# Side-chain requirements of a minibinder against a DUF503 protein

The target was a DUF503 domain-containing protein from a Nitrospirota bacterium, possibly a single domain of it: MFVGILSLELYFPGSGSLKSKRFVLRSIKDRLKKLNVSVAEEPNNLWQKSMLTVACVANDKTQIFSTFETVQKMVLSNGEVELLNSQMEIL

The starting binder was an 87-residue miniprotein: MKFKSAADAQLKMYEAIKRGDRETLAEIVAAITDIAGIYIYLTLPTNEFTKEQLRILIDILRRLLPKANPRQRRFLENKIRQYEARV

The two are predicted to dock like this:
Amino acid sequence: MFVGILSLELYFPGSGSLKSKRFVLRSIKDRLKKLNVSVAEEPNNLWQKSMLTVACVANDKTQIFSTFETVQKMVLSNGEVELLNSQMEIL
Amino acid sequence: MKFKSAADAQLKMYEAIKRGDRETLAEIVAAITDIAGIYIYLTLPTNEFTKEQLRILIDILRRLLPKANPRQRRFLENKIRQYEARV
Repeated sequence: MFVGILSLELYFPGSGSLKSKRFVLRSIKDRLKKLNVSVAEEPNNLWQKSMLTVACVANDKTQIFSTFETVQKMVLSNGEVELLNSQMEIL
Repeated sequence: MKFKSAADAQLKMYEAIKRGDRETLAEIVAAITDIAGIYIYLTLPTNEFTKEQLRILIDILRRLLPKANPRQRRFLENKIRQYEARV
């Protein structure tokens, strides 16, 4: 039994306000709801940056890698966000 | 070498770094001809990597820089900086 943790640092180059950023983030979170993951957003007051943390429980590491591939692809397919960094831990 | 998915390539890279298999790693890097998944391949769970394993990973990242577009290069350079601070 493994717990995977994926931390994503997101940049929103077209955002001019917290409301603009929140709209794009909500779109991302809505798409992630279809996956068997838990998602948390780190609080901050930046209009152009956000940190998302995604957690997944699986019986093997292959399934953790596969789930996080889907998560990262959802983020990378969004033209309104840039992935500045991603970090994974498997517990 | 061919991969079934980005996750498959990621797992193979992770295991080869863990055992210090630089020849397999060179084959994996050469097989990355589609850079669309470069972010996925390079997000590895390094929380228990030794300094030598991190140096191997840094070498991989540097070999991928010529293949990267400006956005991907920015990502790679950030990862290299983070890992270099740990060795």

The site comprised a helical face of the target, including Phe65, Glu69, Gln72 and Leu76, and a strand running from Glu82 to Leu91. The binder's first helix lay against target Phe65 and Glu69, its fourth helix followed the strand, and a loop touched both surfaces. All structures and effects on binding described here came from calculation rather than experiment. Each candidate was made from, and compared with, the best design so far, termed the template.

## 1. Binder position 6

Serine in place of Ala6, in the first helix, left predicted affinity essentially unchanged. Serine still rested against target Glu69 but lacked alanine's backbone hydrogen bond to it. Binder Arg74 also lost its salt bridge to target Glu82, and binder Asn78 its hydrogen bond to the target Leu84 backbone. The starting design remained the template.

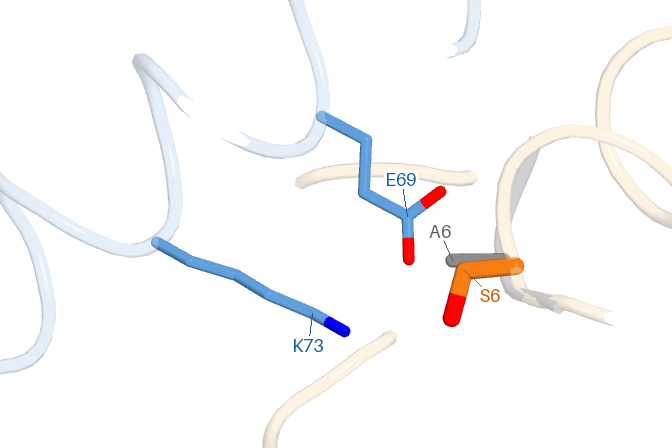
Serine in place of Ala6 near target Glu69 and Lys73, with the old side chain gray, the new one orange and target residues blue. Here and below, any dashes link polar atoms that lie close in one sampled model; the text counts only contacts that most of the models share.

## 2. Binder position 44

With lysine in place of the loop residue Leu44, the modelled interface deteriorated. Both side chains only grazed target Met88, but binder Tyr39, Ile40 and Arg71 lost contacts. The charge may have unsettled the loop, and the mutation was discarded.

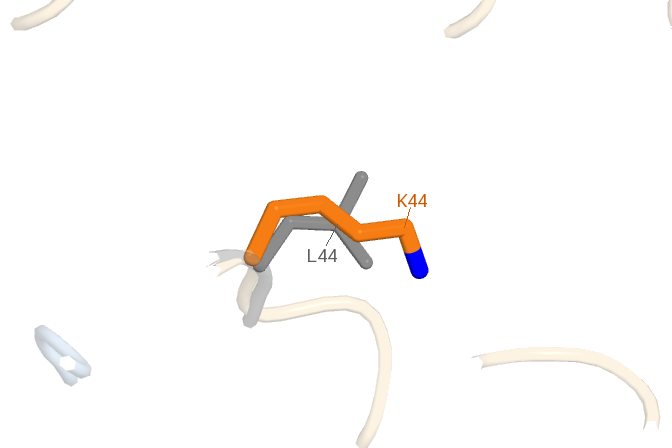
Lysine in place of Leu44, with no target residue near enough to draw.

## 3. Binder position 39

Methionine in place of Tyr39 was predicted to be tolerated, but was not adopted. The loop tyrosine had packed against target Leu76 and Leu83. Methionine reached only Leu76, which binder Ile40 now also touched, perhaps in compensation.

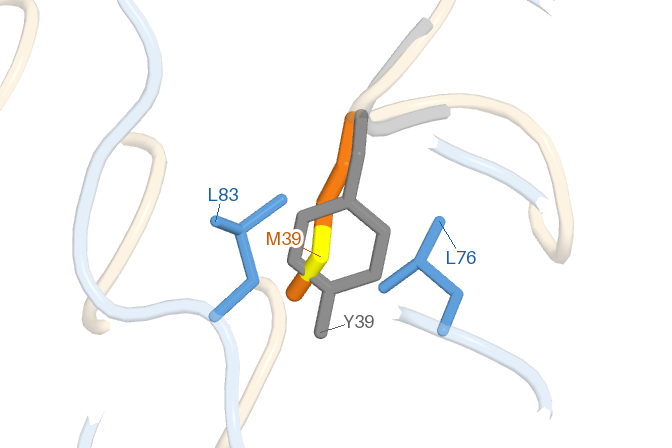
Methionine in place of Tyr39 beside target Leu76 and Leu83.

## 4. Binder position 71

Tyrosine in place of Arg71, in the fourth helix, made little difference to predicted affinity. The ring preserved the packing on target Glu82 without arginine's salt bridge, suggesting that this charge pair was dispensable. The template kept arginine.

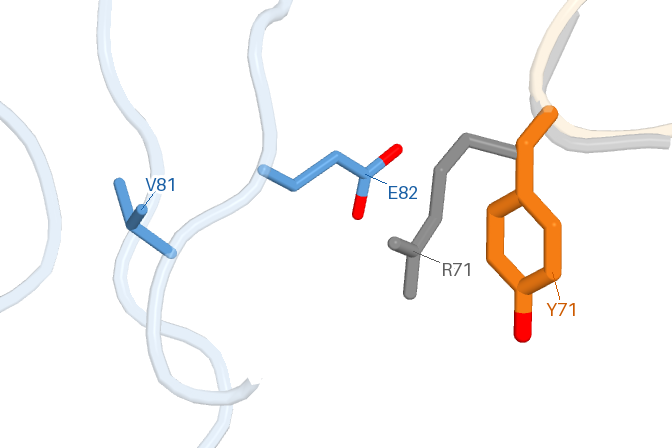
Tyrosine in place of Arg71 near target Val81 and Glu82.

## 5. Binder position 40

Leucine in place of Ile40 was computed to be neutral and was not retained. This similarly hydrophobic loop residue kept contact with target Glu69 and Gln72, though not Lys73. Hydrogen bonds from binder Thr43 to target Gln72 and from binder Asn78 to target Leu84 disappeared at no evident cost.

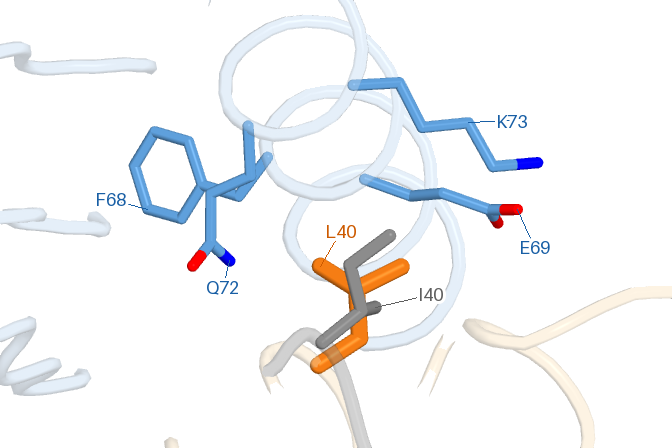
Leucine in place of Ile40 among target Phe68, Glu69, Gln72 and Lys73.

## 6. Binder position 5

Asparagine in place of Ser5 neither raised nor lowered predicted affinity appreciably. Both polar residues, just before the first helix, merely brushed target Glu69, as befitted a peripheral position. The template was unchanged.

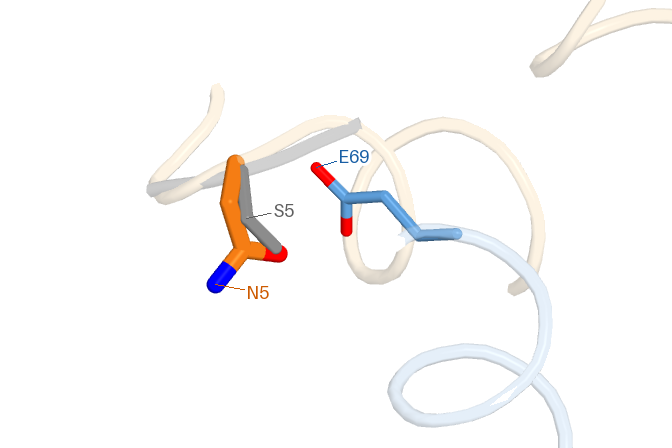
Asparagine in place of Ser5 near target Glu69.

## 7. Binder position 47

Predicted affinity rose with leucine in place of the loop residue Asn47. Leucine kept the packing on target Glu89, and both it and binder Thr46 gained backbone hydrogen bonds to that residue. The benefit may therefore have come from loop positioning more than hydrophobicity. This candidate became the template.

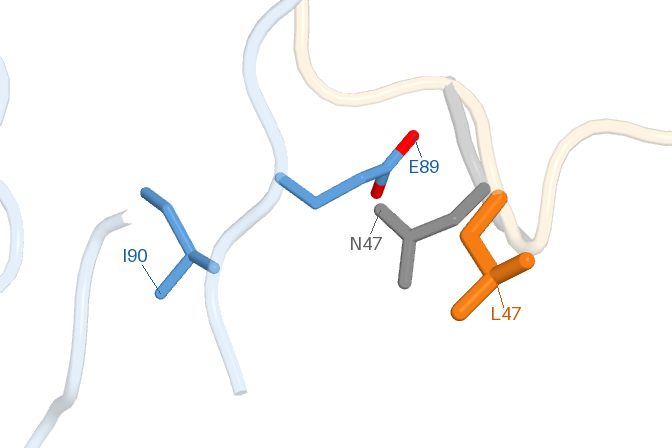
Leucine in place of Asn47 beside target Glu89 and Ile90.

## 8. Binder position 82

Glutamate in place of Gln82, in the fourth helix, was predicted to be tolerated. Nearly identical in shape, it preserved the hydrogen bonds to target Asn85 and Gln87 and added packing on the latter. With no clear gain, glutamine stayed.

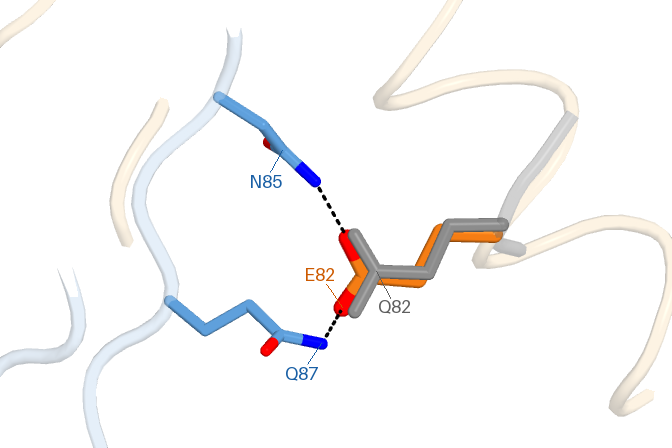
Glutamate in place of binder Gln82 facing target Asn85 and Gln87.

## 9. Binder position 79

Glutamine in place of Lys79, also in the fourth helix, was computed to be favorable and entered the template. Lysine had hydrogen-bonded to target Asn85 and the Ser86 backbone, whereas glutamine scarcely reached either, and binder Ala6 lost its bond to target Glu69. The contacts did not explain the gain, although a neutral residue might have been less costly to desolvate.

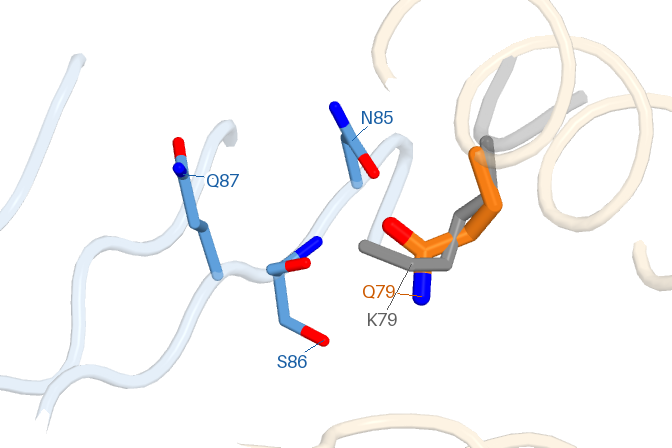
Glutamine in place of Lys79 near target Asn85, Ser86 and Gln87.

## 10. Binder position 75

Asparagine in place of Phe75 made predicted affinity fall sharply, and was rejected. From the fourth helix, the ring had covered target Leu83 through Ser86; the small amide only skimmed Leu83 and Leu84. Binder Tyr39, Thr43 and Asn78 also lost contacts, despite gains along the first helix. The ring probably anchored this side of the interface.

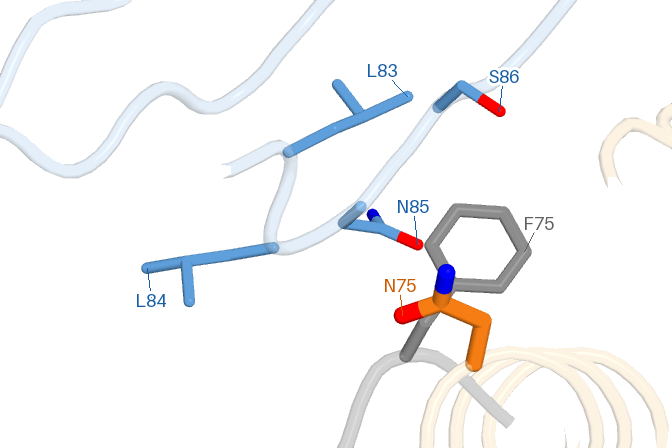
Asparagine in place of Phe75 against target Leu83 through Ser86.

## 11. Binder position 71

Leucine in place of Arg71 was predicted to be severely damaging, so arginine remained. Leucine packed on target Glu82 without a salt bridge, but so had the tolerated tyrosine, leaving the penalty unexplained by contacts. A wholly nonpolar side chain may have been a poor neighbour for the carboxylate.

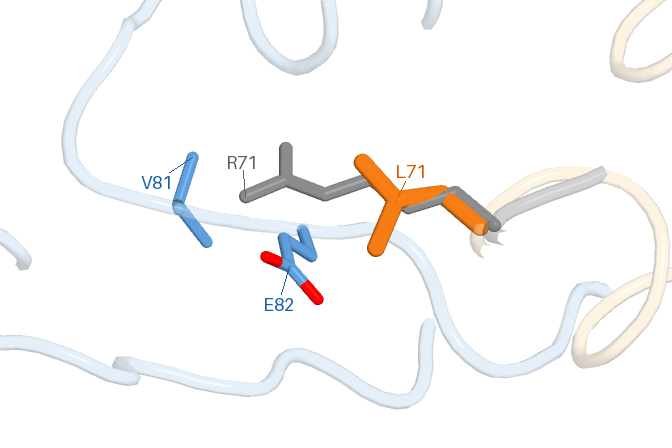
Leucine in place of Arg71 near target Val81 and Glu82.

## 12. Binder position 78

Glycine in place of Asn78 was computed to be unfavorable and was dropped. It gave up the packing on target Asn85 and the hydrogen bond to the target Leu84 backbone. Because that bond had lapsed harmlessly in earlier candidates, lost packing or a more flexible fourth helix seemed likelier causes.

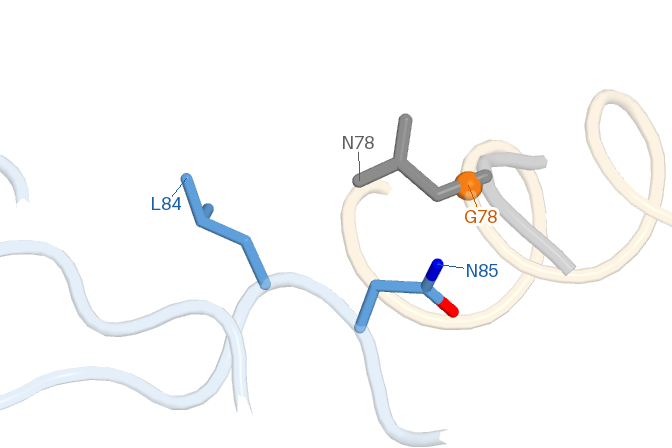
Glycine in place of Asn78 opposite target Leu84 and Asn85.

## 13. Binder positions 75 and 86

Tyrosine in place of Phe75, together with methionine in place of Arg86, left the modelled interface about as good as before. Tyrosine maintained aromatic packing on target Leu83 through Asn85 and hydrogen-bonded to target Ser86. Methionine, further along the helix, just reached target Gln87, where arginine had made no lasting contact. Neither mutation was kept.

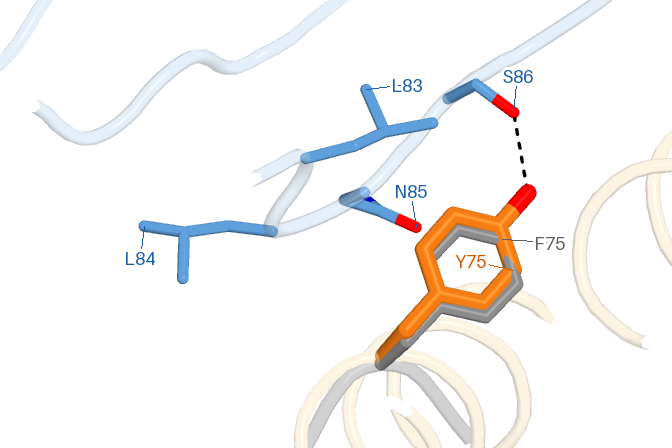
Tyrosine in place of Phe75 against target Leu83 through Ser86.

## 14. Binder positions 47 and 74

With phenylalanine in place of Leu47 and glutamate in place of Arg74, the modelled interface deteriorated greatly. Leucine no longer held a stable contact in this template, whereas phenylalanine packed on target Glu89 and bonded to it through the backbone. Glutamate, in the fourth helix, forfeited arginine's salt bridge to target Glu82 and most contact with target Leu84. Repulsion between the carboxylates was a plausible cause, but the mutations were not separated, and both were discarded.

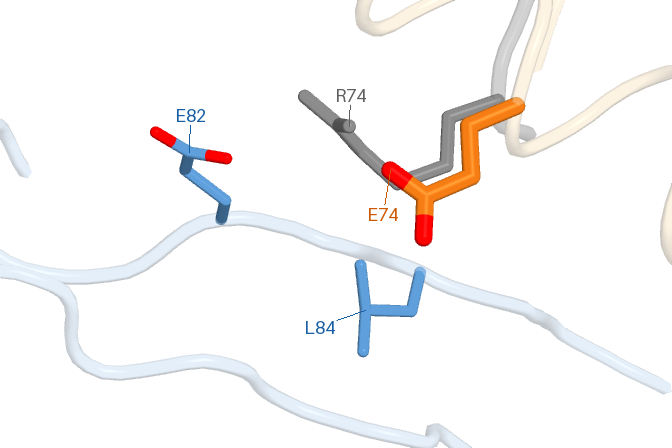
Glutamate in place of Arg74 near target Glu82 and Leu84.

## 15. Binder position 71

Lysine in place of Arg71 held predicted affinity roughly level, and the template stood. Like tyrosine, it packed on target Glu82 without a salt bridge. The tolerated residues here shared a long reach and a polar tip, which leucine lacked.

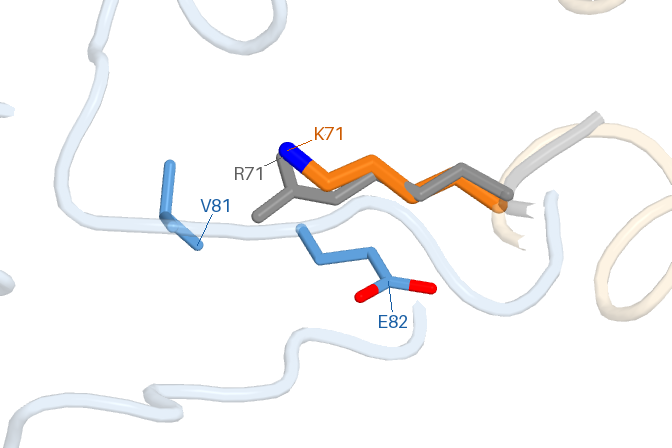
Lysine in place of Arg71 near target Val81 and Glu82.

## 16. Binder positions 7 and 78

Asparagine in place of Ala7, combined with tyrosine in place of Asn78, was computed to be highly unfavorable and was abandoned. No reliable bound arrangement emerged. Alanine had fitted against target Phe65 and Ser66, and Asn78 against the strand, so either larger replacement could have crowded the interface.

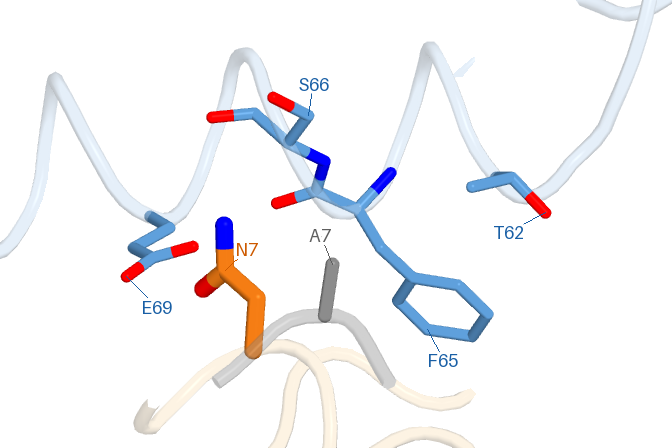
Asparagine in place of Ala7, overlaid on the template's pose, near target Thr62, Phe65, Ser66 and Glu69.

## 17. Binder positions 10 and 75

Predicted affinity fell steeply with glutamate in place of Gln10 and isoleucine in place of Phe75, and neither was retained. The binder could not be placed with confidence. Glutamate would have brought charge beside target Phe65, where glutamine had packed, and isoleucine would have removed the ring from the strand. Either could have been responsible.

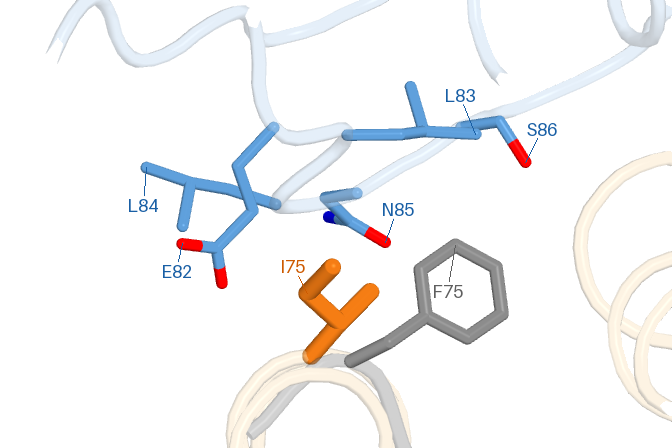
Isoleucine in place of Phe75, overlaid on the template's pose, near target Glu82 through Ser86.

## 18. Binder positions 43 and 47

Valine in place of Thr43, with asparagine in place of Leu47, was predicted to be advantageous and gave a new template. Valine, threonine's nonpolar counterpart, kept the packing on target Ser86 through Met88 without the hydrogen bonds to target Gln72 and Ser86. The restored asparagine packed on target Glu89 and bonded to the target Ile90 backbone. Binder Tyr41 engaged target Gln72 and Leu76, while binder Ala6, Ala7 and Tyr39 lost contacts. Neither mutation could be credited alone.

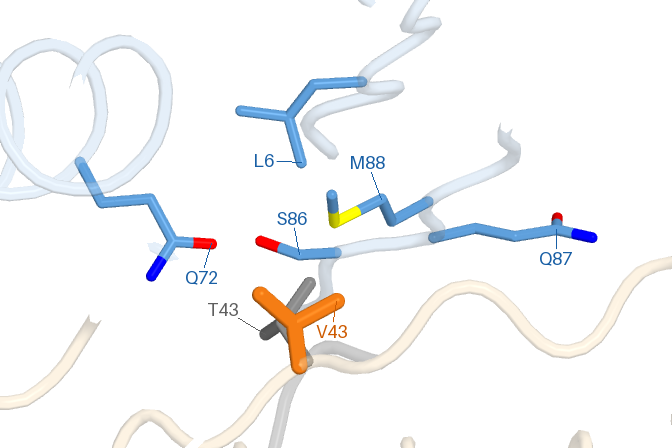
Valine in place of Thr43 among target Leu6, Gln72, Ser86, Gln87 and Met88.

## The final design and the target's preferences

The best design overall was candidate 18: MKFKSAADAQLKMYEAIKRGDRETLAEIVAAITDIAGIYIYLVLPTNEFTKEQLRILIDILRRLLPKANPRQRRFLENQIRQYEARV

It differed from the start only by valine in place of Thr43 and glutamine in place of Lys79. Its interface was modelled with confidence, and its predicted affinity was far higher.

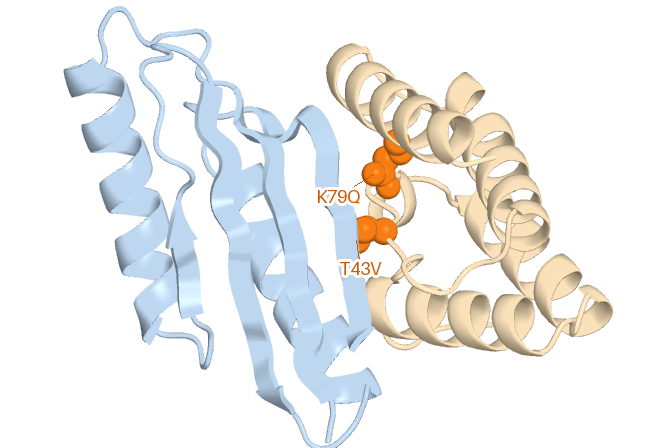
The final complex, with the target pale blue, the binder pale orange and side chains differing from the start as orange spheres.

Along the target strand, the predictions favored an aromatic ring at binder position 75, asparagine at 78 and glutamine over lysine at 79, with glutamine or glutamate at 82. Facing target Glu82, they favored a long, polar-tipped residue at binder position 71 and, less certainly, arginine at 74. In the binder loop, they supported leucine at 44 and valine at 43 paired with asparagine at 47, while Pro45 packed on target Phe65 and Met88 through Ile90. Binder Ala7, Gln10, Leu11 and Tyr14 surrounded target Phe65, although none was tested alone.

The predictions argued against asparagine at binder position 75, leucine at 71, glycine at 78 and lysine at 44. Paired mutations also cast suspicion on acidic residues at 10 and 74, greater bulk at 7 and 78, and isoleucine at 75. Overall, they favored preserving close packing on the strand over accumulating hydrogen bonds.